The target was a TPR repeat protein from the Terrabacteria group.

Target sequence: MSELAKKENQIQLPYTIAYSDEVKTLSKALEADPNNPELWMKKGLAYKKQMCFREAIEAYSMGLTYDPFNMLLYRHRGHAYVNISRYAEAAADFEMGLRIDPENWDCWYHLGLAYHLMKDFKRAKKVYEGCRKVSYDGDSIIAVTDWYWITCMRMNDPEAAQKMIDLVDPAIETTDYSGGYKDRVMVYKGLDTPEHVLEVAATKDDHMFATYAYGIAVYYETHNEIDKAMNIYHKIVERDELWAGFAEHAAYERLYHWDNK

Starting nanobody, numbered sequentially along the chain: QVQLVESGGGLVQAGGTLKLSCAASGSISGFPLMAWYRQAPGKQRELVASINFRGRIKYADSVKGRFTISKDNAENTLYLRMNSLKPEDTAVYYCKASELGWFGLVAYWGQGTQVTVSS

Predicted structure:
């Protein structure tokens, strides 16, 4: 069992978590209207807020019983599968989402992430190329550029990595949704230093620290600063406020499941 | 969608005390992380204190021993008690509620409340 899965199980046992008022209200609504896929989706999202990912997956699965071509239900269940390190199951759900709506950015992006976390960088790269074709705003562009760069560097394809970041204007407008990703991409482009971005990361909560720092660790690793990279990966996994985030998963997989990295 | 409204800021002498409140328009018991941040003019927004869904608390080194974060799930309110205030604590203080999202970060922010500490 992965360290993340152990922590997730500890949250449910023996430290039984009380479900939120939102979950209780939705459970009551579902007693009166059990065939309503929208209510099942809302209940799954309410479970996810509490990091009750297994309960969320069950709720989304119930919604799919009543609306089996609902792209959002596949997308939400896929995301929850990522949160509990079930990357193959996540990829299957995101692929179904893309069969239903091939223009859905979220399914493309998270499918790329699922393959990346499985160390299937060839599939991840192809998926991120597809994601880039449906990326129209600054937040979407910068996020996919970041993970594409990382994927290419991990598979020793620096020419593809450079080509993608060359397409990004440094003046690109982004919002807080992509906080950290723009900072990371500026380091990849040589327009900021890894040390400066780590200094910024140190002012943030554990989840934002992980997001900022993961790309810098990859930058160090792919520039022969292996000891610095490993130090950062350990710092990310030691910070456990929101253990199920994407940077946290990536650092954990790198340290414990991928080869001598 | 949750709306967050901060209150309790103001002007205070060095060494003084303030208590900030962040009222949520909905349940806060479901959020895996809540936090106070602050931003001084010309500086990055920085973490002051955080509390997770299990009650684990973290503080910025600059406020350890002086500030206390707490939450009241029944009142859907996050608090920050600030003791021994210094002029360096002058900033706009923001309430944050966080959950996991598609970029690895989804956050809801309040509008902020000004804290000014005079020497």
């Amino acid at each position: 069992m992965s360290e993340l899965a152990k922590k997730e199980n500890q949250i449910q046992l023996p430290y039984t978590i009380a479900y939120s008022d939102e979950v209780k209200t939705l459970s009551k609504a579902l007693e009166a209207d059990p065939n309503n896929p929208e209510l099942w989706m809302k209940k799954g999202l309410a479970y996810k807020k509490q990091m009750c990912f297994r309960e969320a997956i069950e709720a989304y699965s119930m919604g799919l019983t009543y609306d089996p071509f609902n792209m959002l239900l596949y997308r939400h269940r896929g995301h929850a599968y990522v949160n509990i390190s079930r990357y193959a199951e996540a990829a299957a759900d995101f692929e179904m989402g893309l069969r239903i709506d091939p223009e859905n950015w979220d399914c493309w992006y998270h499918l790329g992430l699922a393959y990346h976390l499985m160390k299937d960088f060839k599939r991840a790269k192809k998926v991120y190329e597809g994601c880039r074709k449906v990326s129209y705003d600054g937040d979407s562009i910068i996020a996919v550029t970041d993970w594409y760069w990382i994927t290419c560097m991990r598979m020793n394809d620096p020419e593809a990595a450079q080509k993608m970041i060359d397409l990004v204007d440094p003046a690109i407008e982004t919002t807080d949704y992509s906080g950290g990703y723009k900072d990371r991409v500026m380091v990849y482009k040589g327009l900021d230093t890894p040390e400066h971005v780590l200094e910024v990361a140190a002012t943030k909560d554990d989840h934002m620290f992980a997001t900022y720092a993961y790309g810098i660790a990859v930058y160090y690793e792919t520039h022969n600063e292996i000891d610095k990279a490993m130090n950062i990966y350990h710092k990310i996994v030691e910070r456990d406020e929101l253990w199920a985030g994407f940077a946290e998963h990536a650092a954990y997989e790198r340290l414990y499941h991928w080869d001598n990295k | 969608q949750v709306q967050l409204v901060e209150s309790g800021g103001g002007l205070v002498q060095a060494g003084g005390t303030l208590k900030l409140s962040c009222a949520a328009s909905g349940s806060i018991s479901g959020f895996p992380l809540m936090a106070w941040y602050r931003q001084a003019p010309g500086k990055q927004r920085e973490l002051v204190a955080s509390i997770n869904f299990r009650g684990r608390i973290k503080y910025a080194d600059s406020v350890k021993g002086r500030f206390t974060i707490s939450k009241d799930n029944a009142e859907n309110t996050l608090y920050l008690r600030m003791n021994s205030l210094k002029p360096e604590d002058t900033a706009v203080y923001y309430c944050k509620a966080s959950e996991l999202g598609w970029f690895g970060l989804v956050a809801y922010w309040g509008q902020g409340t000004q804290v000014t500490v005079s020497s």

All structures and effects on binding described here were computed, and none was tested by experiment.

The first step paired S50R in CDR2 with F103I in CDR3, and the variant behaved in the predictions as a severely compromised binder. It could not be placed reliably on the target. In the starting design, S50 hydrogen-bonded to target E241, while F103 lay among target W105, D139, A143, Y177 and Y181. Arginine may have crowded the first site, or isoleucine may have filled the aromatic pocket poorly. The starting design remained the template, the best design so far.

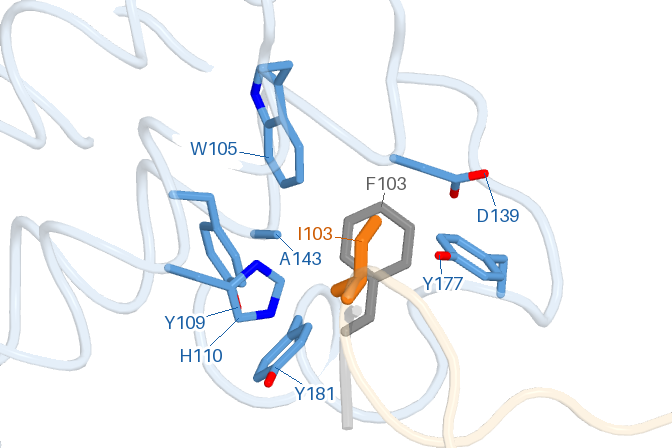
F103I near target W105, Y177 and Y181, with the old side chain gray, the new one orange and target residues blue. Each close-up shows one of several predicted models, with close polar atoms joined by dashes; the text counts only contacts that most of the models share.

With S50H and W102Y, the template was predicted to be roughly matched as a binder. H50 traded the hydrogen bond to target E241 for contact with target D205 and D206. In a shifted pose, Y102 still met target R75 but exchanged target D106 and H110 for H76 and H79. Gains and losses apparently balanced, and neither replacement was kept.

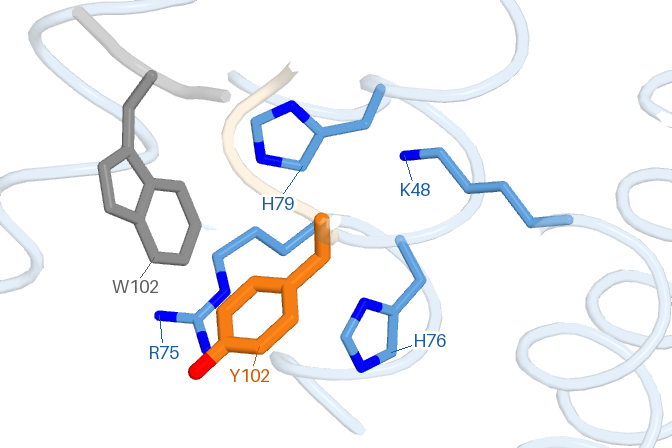
W102Y near target R75, H76 and H79, with the old binder laid onto the new pose.

Once P32G in CDR1 and G104R in CDR3 were made, the predicted interaction was undermined, and the pair was dropped. No dependable pose emerged. P32 had rested against target M51 and L242, and the backbone of G104 had hydrogen-bonded to target H207. Glycine could have loosened CDR1, while arginine may have lacked room.

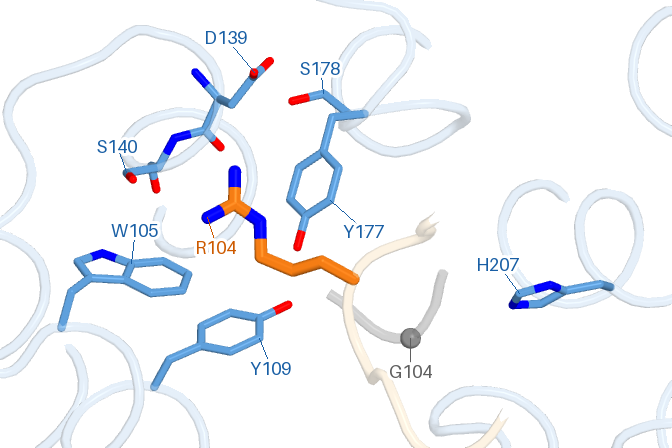
G104R near target Y109, D139, Y177 and H207.

The variant with I28L in CDR1 and R56K in CDR2 was modeled as an improved binder and became the template. Position 28 had no lasting target contact with either side chain, and K56 retained arginine's salt bridge to target D240. The gains lay elsewhere: binder N52 hydrogen-bonded to the backbone of target E241, and framework Y37 met target K204. The replaced residues' own contacts did not explain the improvement.

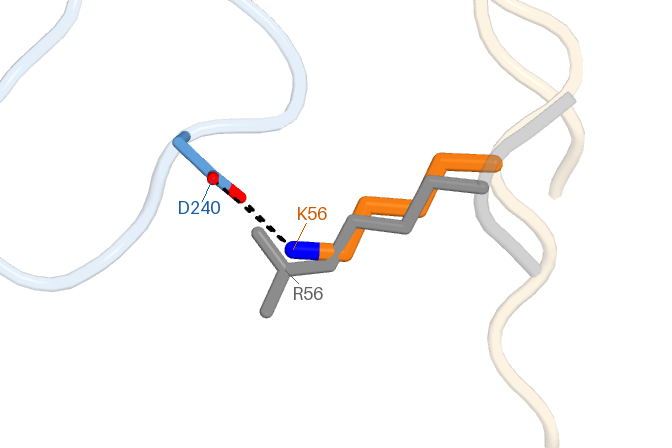
R56K beside target D240.

With S29L and G30N in CDR1, the template was predicted to be far outperformed, and both were carried forward. S29 had only grazed target S20 and Q50, whereas L29 settled against target A18 and Q50. N30 made firmer contact with target K49 than glycine had. The pose shifted, and binder E99 formed a salt bridge with that lysine. The larger side chains probably filled unused space, though their separate contributions were unknown.

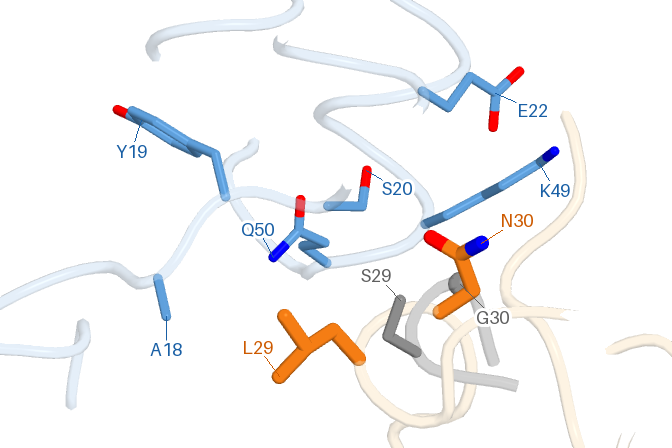
S29L and G30N near target A18, S20, K49 and Q50.

Once K96S and L100E were made in CDR3, the computed interaction was badly undermined, so the template stood. S96 lost lysine's salt bridge to target D205. E100 stayed by target K48 and hydrogen-bonded to target N83, but gave up leucine's contacts with target F53 and A244. Losing a charge pair while putting a carboxylate beside a nonpolar patch plausibly accounted for the cost.

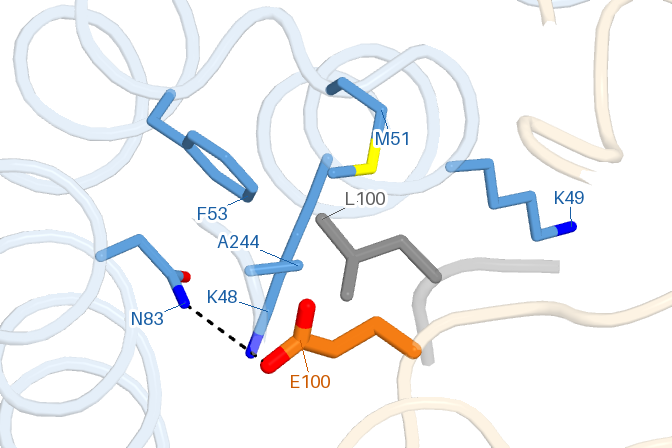
L100E near target K48, F53, N83 and A244.

The variant with N52I in CDR2 and L100Y behaved as a much poorer binder in the model and was discarded. I52 leaned against target E241, and Y100 kept leucine's partners while adding target M51. However, binder F53 left target L242, and the salt bridge from binder E99 to target K49 disappeared. The extra bulk may have disturbed neighboring contacts.

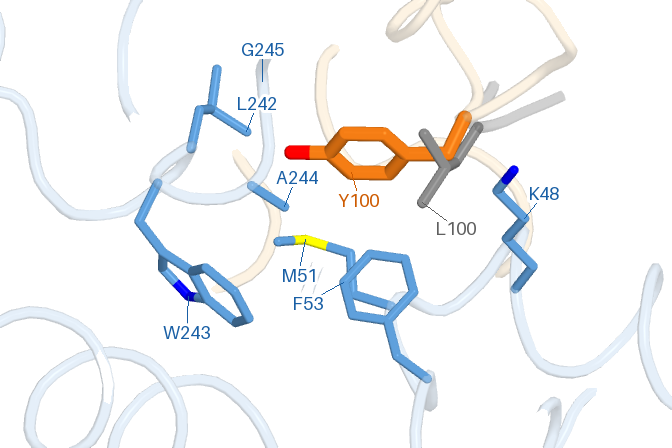
L100Y near target K48, M51, F53 and A244.

With N30Q and P32F, the template was expected to remain by far the better binder. The variant found no convincing pose. N30 and P32 had sat against target K49 and M51, respectively, and larger side chains may not have fitted there. Removing proline could also have changed the loop's shape.

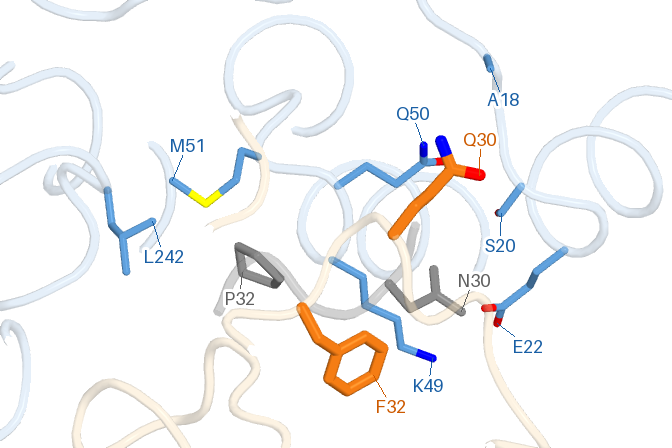
N30Q and P32F near target K49, Q50 and M51, with the variant laid onto the earlier design's pose.

Once N30Y and L33M were made in CDR1, predicted binding was greatly weakened, and neither was retained. The complex was too uncertain for contacts to be assigned. Tyrosine may have been too large beside target K49, or flexible methionine a poor substitute for L33 against target D205.

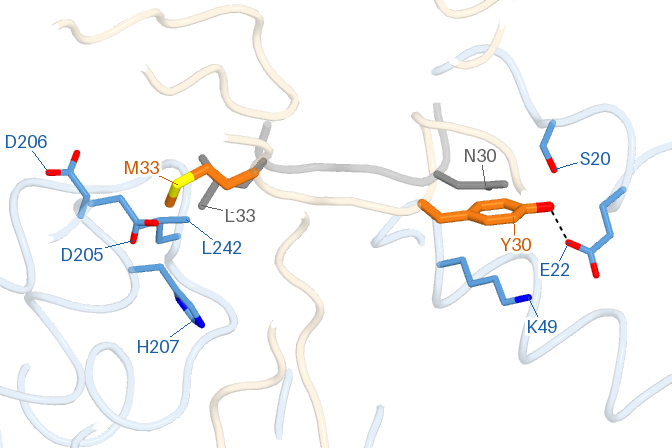
N30Y and L33M near target K49, D205 and L242.

The variant with L33V and F103M was computed to be a heavily compromised binder and was set aside. Its position on the target was unresolved. Valine shortened the side chain facing target D205, and methionine removed the ring that now lay against target H79 and Y177. Both replacements tried at each position had accompanied large losses, although none was isolated.

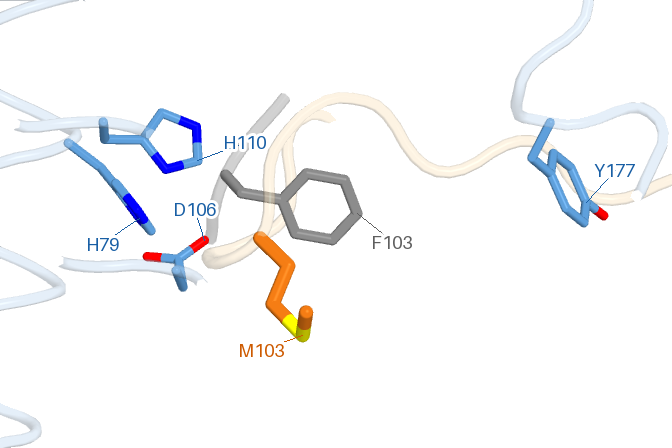
F103M near target H79, D106, H110 and Y177.

With L29F and N30F, the template kept a wide predicted lead. No trustworthy pose was obtained. Adjacent rings may have overfilled the space by target A18, K49 and Q50. Every enlargement of N30 had now fared poorly, though always alongside another replacement.

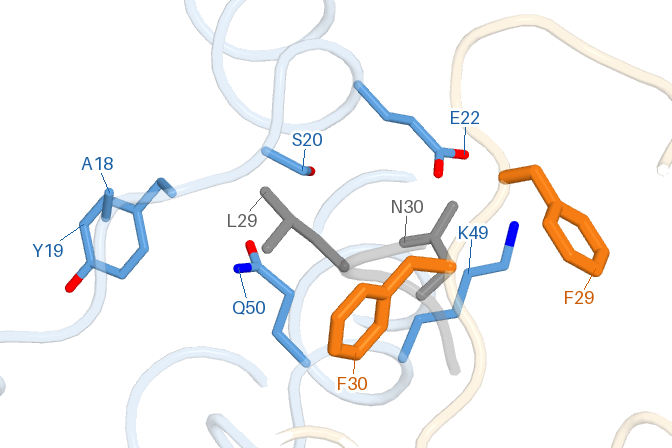
L29F and N30F near target A18, K49 and Q50.

Once R54E in CDR2 and E99K in CDR3 were made, the modeled interaction was sharply undermined, and the template was unchanged. R54 had formed a salt bridge with target E241, and E99 with target K49. Neither new residue held a target contact, as might be expected when both reversals turned attraction into repulsion.

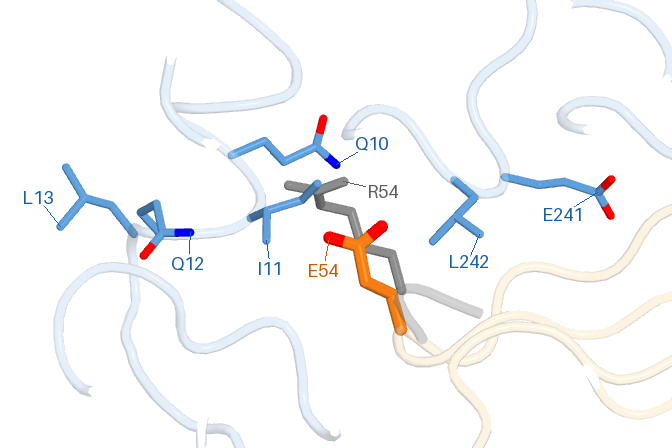
R54E near target Q12, E241 and L242.

The variant with L100F and L105D in CDR3 was predicted to be a far weaker binder and was not kept. In a shifted pose, F100 left target K48 and reached target M51, L242 and G245, while binder F53 lost target L242. D105 still touched target H207, but brought a charge where leucine had been. As with tyrosine at position 100, broader contact came with losses nearby.

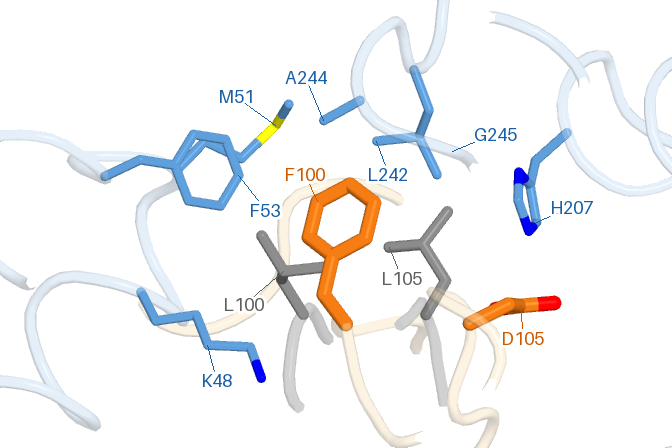
L100F and L105D near target M51, F53, H207 and L242.

With W102R and V106L in CDR3, the template was outperformed in the predictions, and this variant replaced it. R102 gave up tryptophan's contacts with target K48, R75 and H76, but lay against target W105, formed a salt bridge with target D106 and hydrogen-bonded through its backbone to target H110. L106 rested on target Y177, which valine had only brushed. Better charge pairing and a longer nonpolar reach probably outweighed the loss of the salt bridge between binder E99 and target K49.

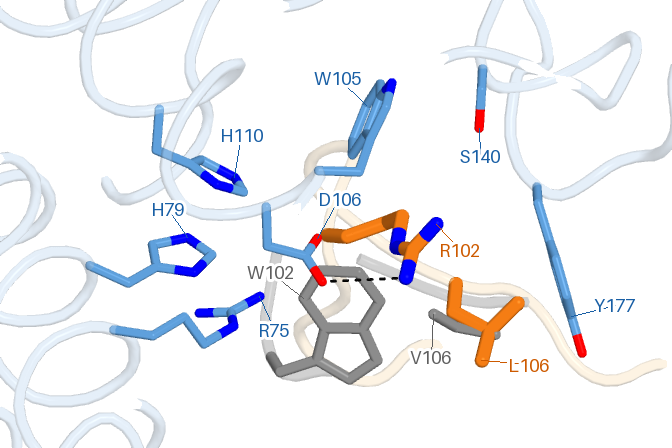
W102R and V106L near target W105, D106, H110 and Y177, with the old binder laid onto the new pose.

Once R54P and L105F were made, the predicted interaction was strongly undermined, and the pair was rejected. P54 lost what had become a marginal contact with target E241. F105 reached target L242 and G245 but lacked leucine's backbone hydrogen bond to target H207, and binder F53 came away from target M51 and L242. The ring may have displaced that neighbor, or proline may have distorted CDR2.

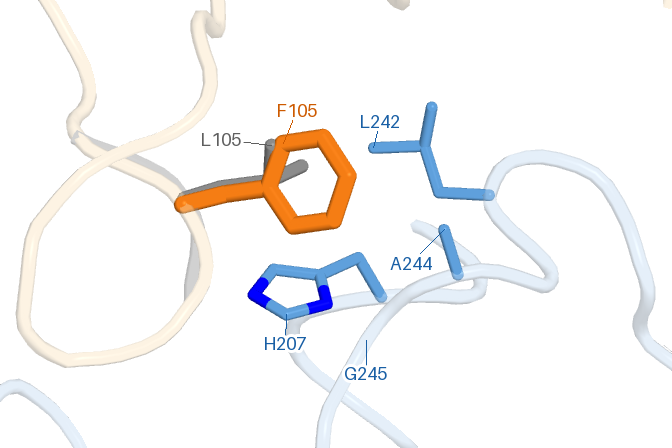
L105F near target H207, L242 and G245.

The best design carried I28L, S29L, G30N, R56K, W102R and V106L. It was predicted to bind far better than the starting nanobody, with a confidently modeled interface.

Final sequence: QVQLVESGGGLVQAGGTLKLSCAASGSLLNFPLMAWYRQAPGKQRELVASINFRGKIKYADSVKGRFTISKDNAENTLYLRMNSLKPEDTAVYYCKASELGRFGLLAYWGQGTQVTVSS

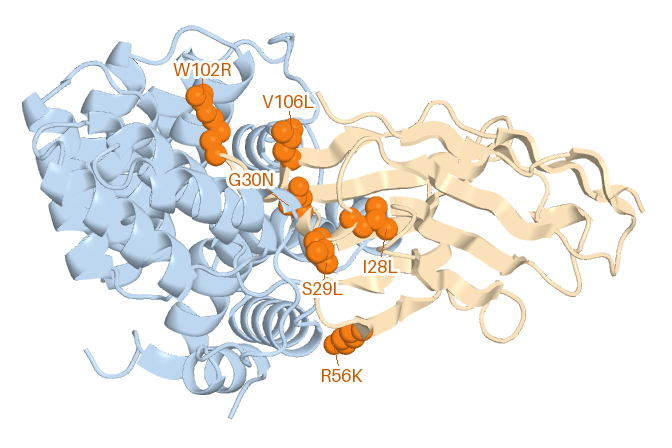
The final complex, with the target pale blue, the binder pale orange and side chains that differ from the start as orange spheres.

The predictions favored a binder that met the target's acidic residues with positive charge: K96 at target D205, K58 at target D206 and R102 at target D106. Framework Y37 and L47 held the target stretch from T203 to D205. In CDR3, they favored aromatic F103 among target W105, Y109, Y177 and Y181, with leucines at 100, 105 and 106 against target F53, H207 and Y177, respectively. Binder P32 and F53 covered target M51, while medium-sized L29 and N30 suited the surface around target S20 and K49.

Because replacements came in pairs, the cautions remained inferences. The predictions disfavored rings at binder positions 29, 30, 100 and 105, acids at 100 and 105, and charge reversals at 54 and 99. They also disfavored giving up P32, L33, K96 or F103, and introducing arginine at 50 or 104.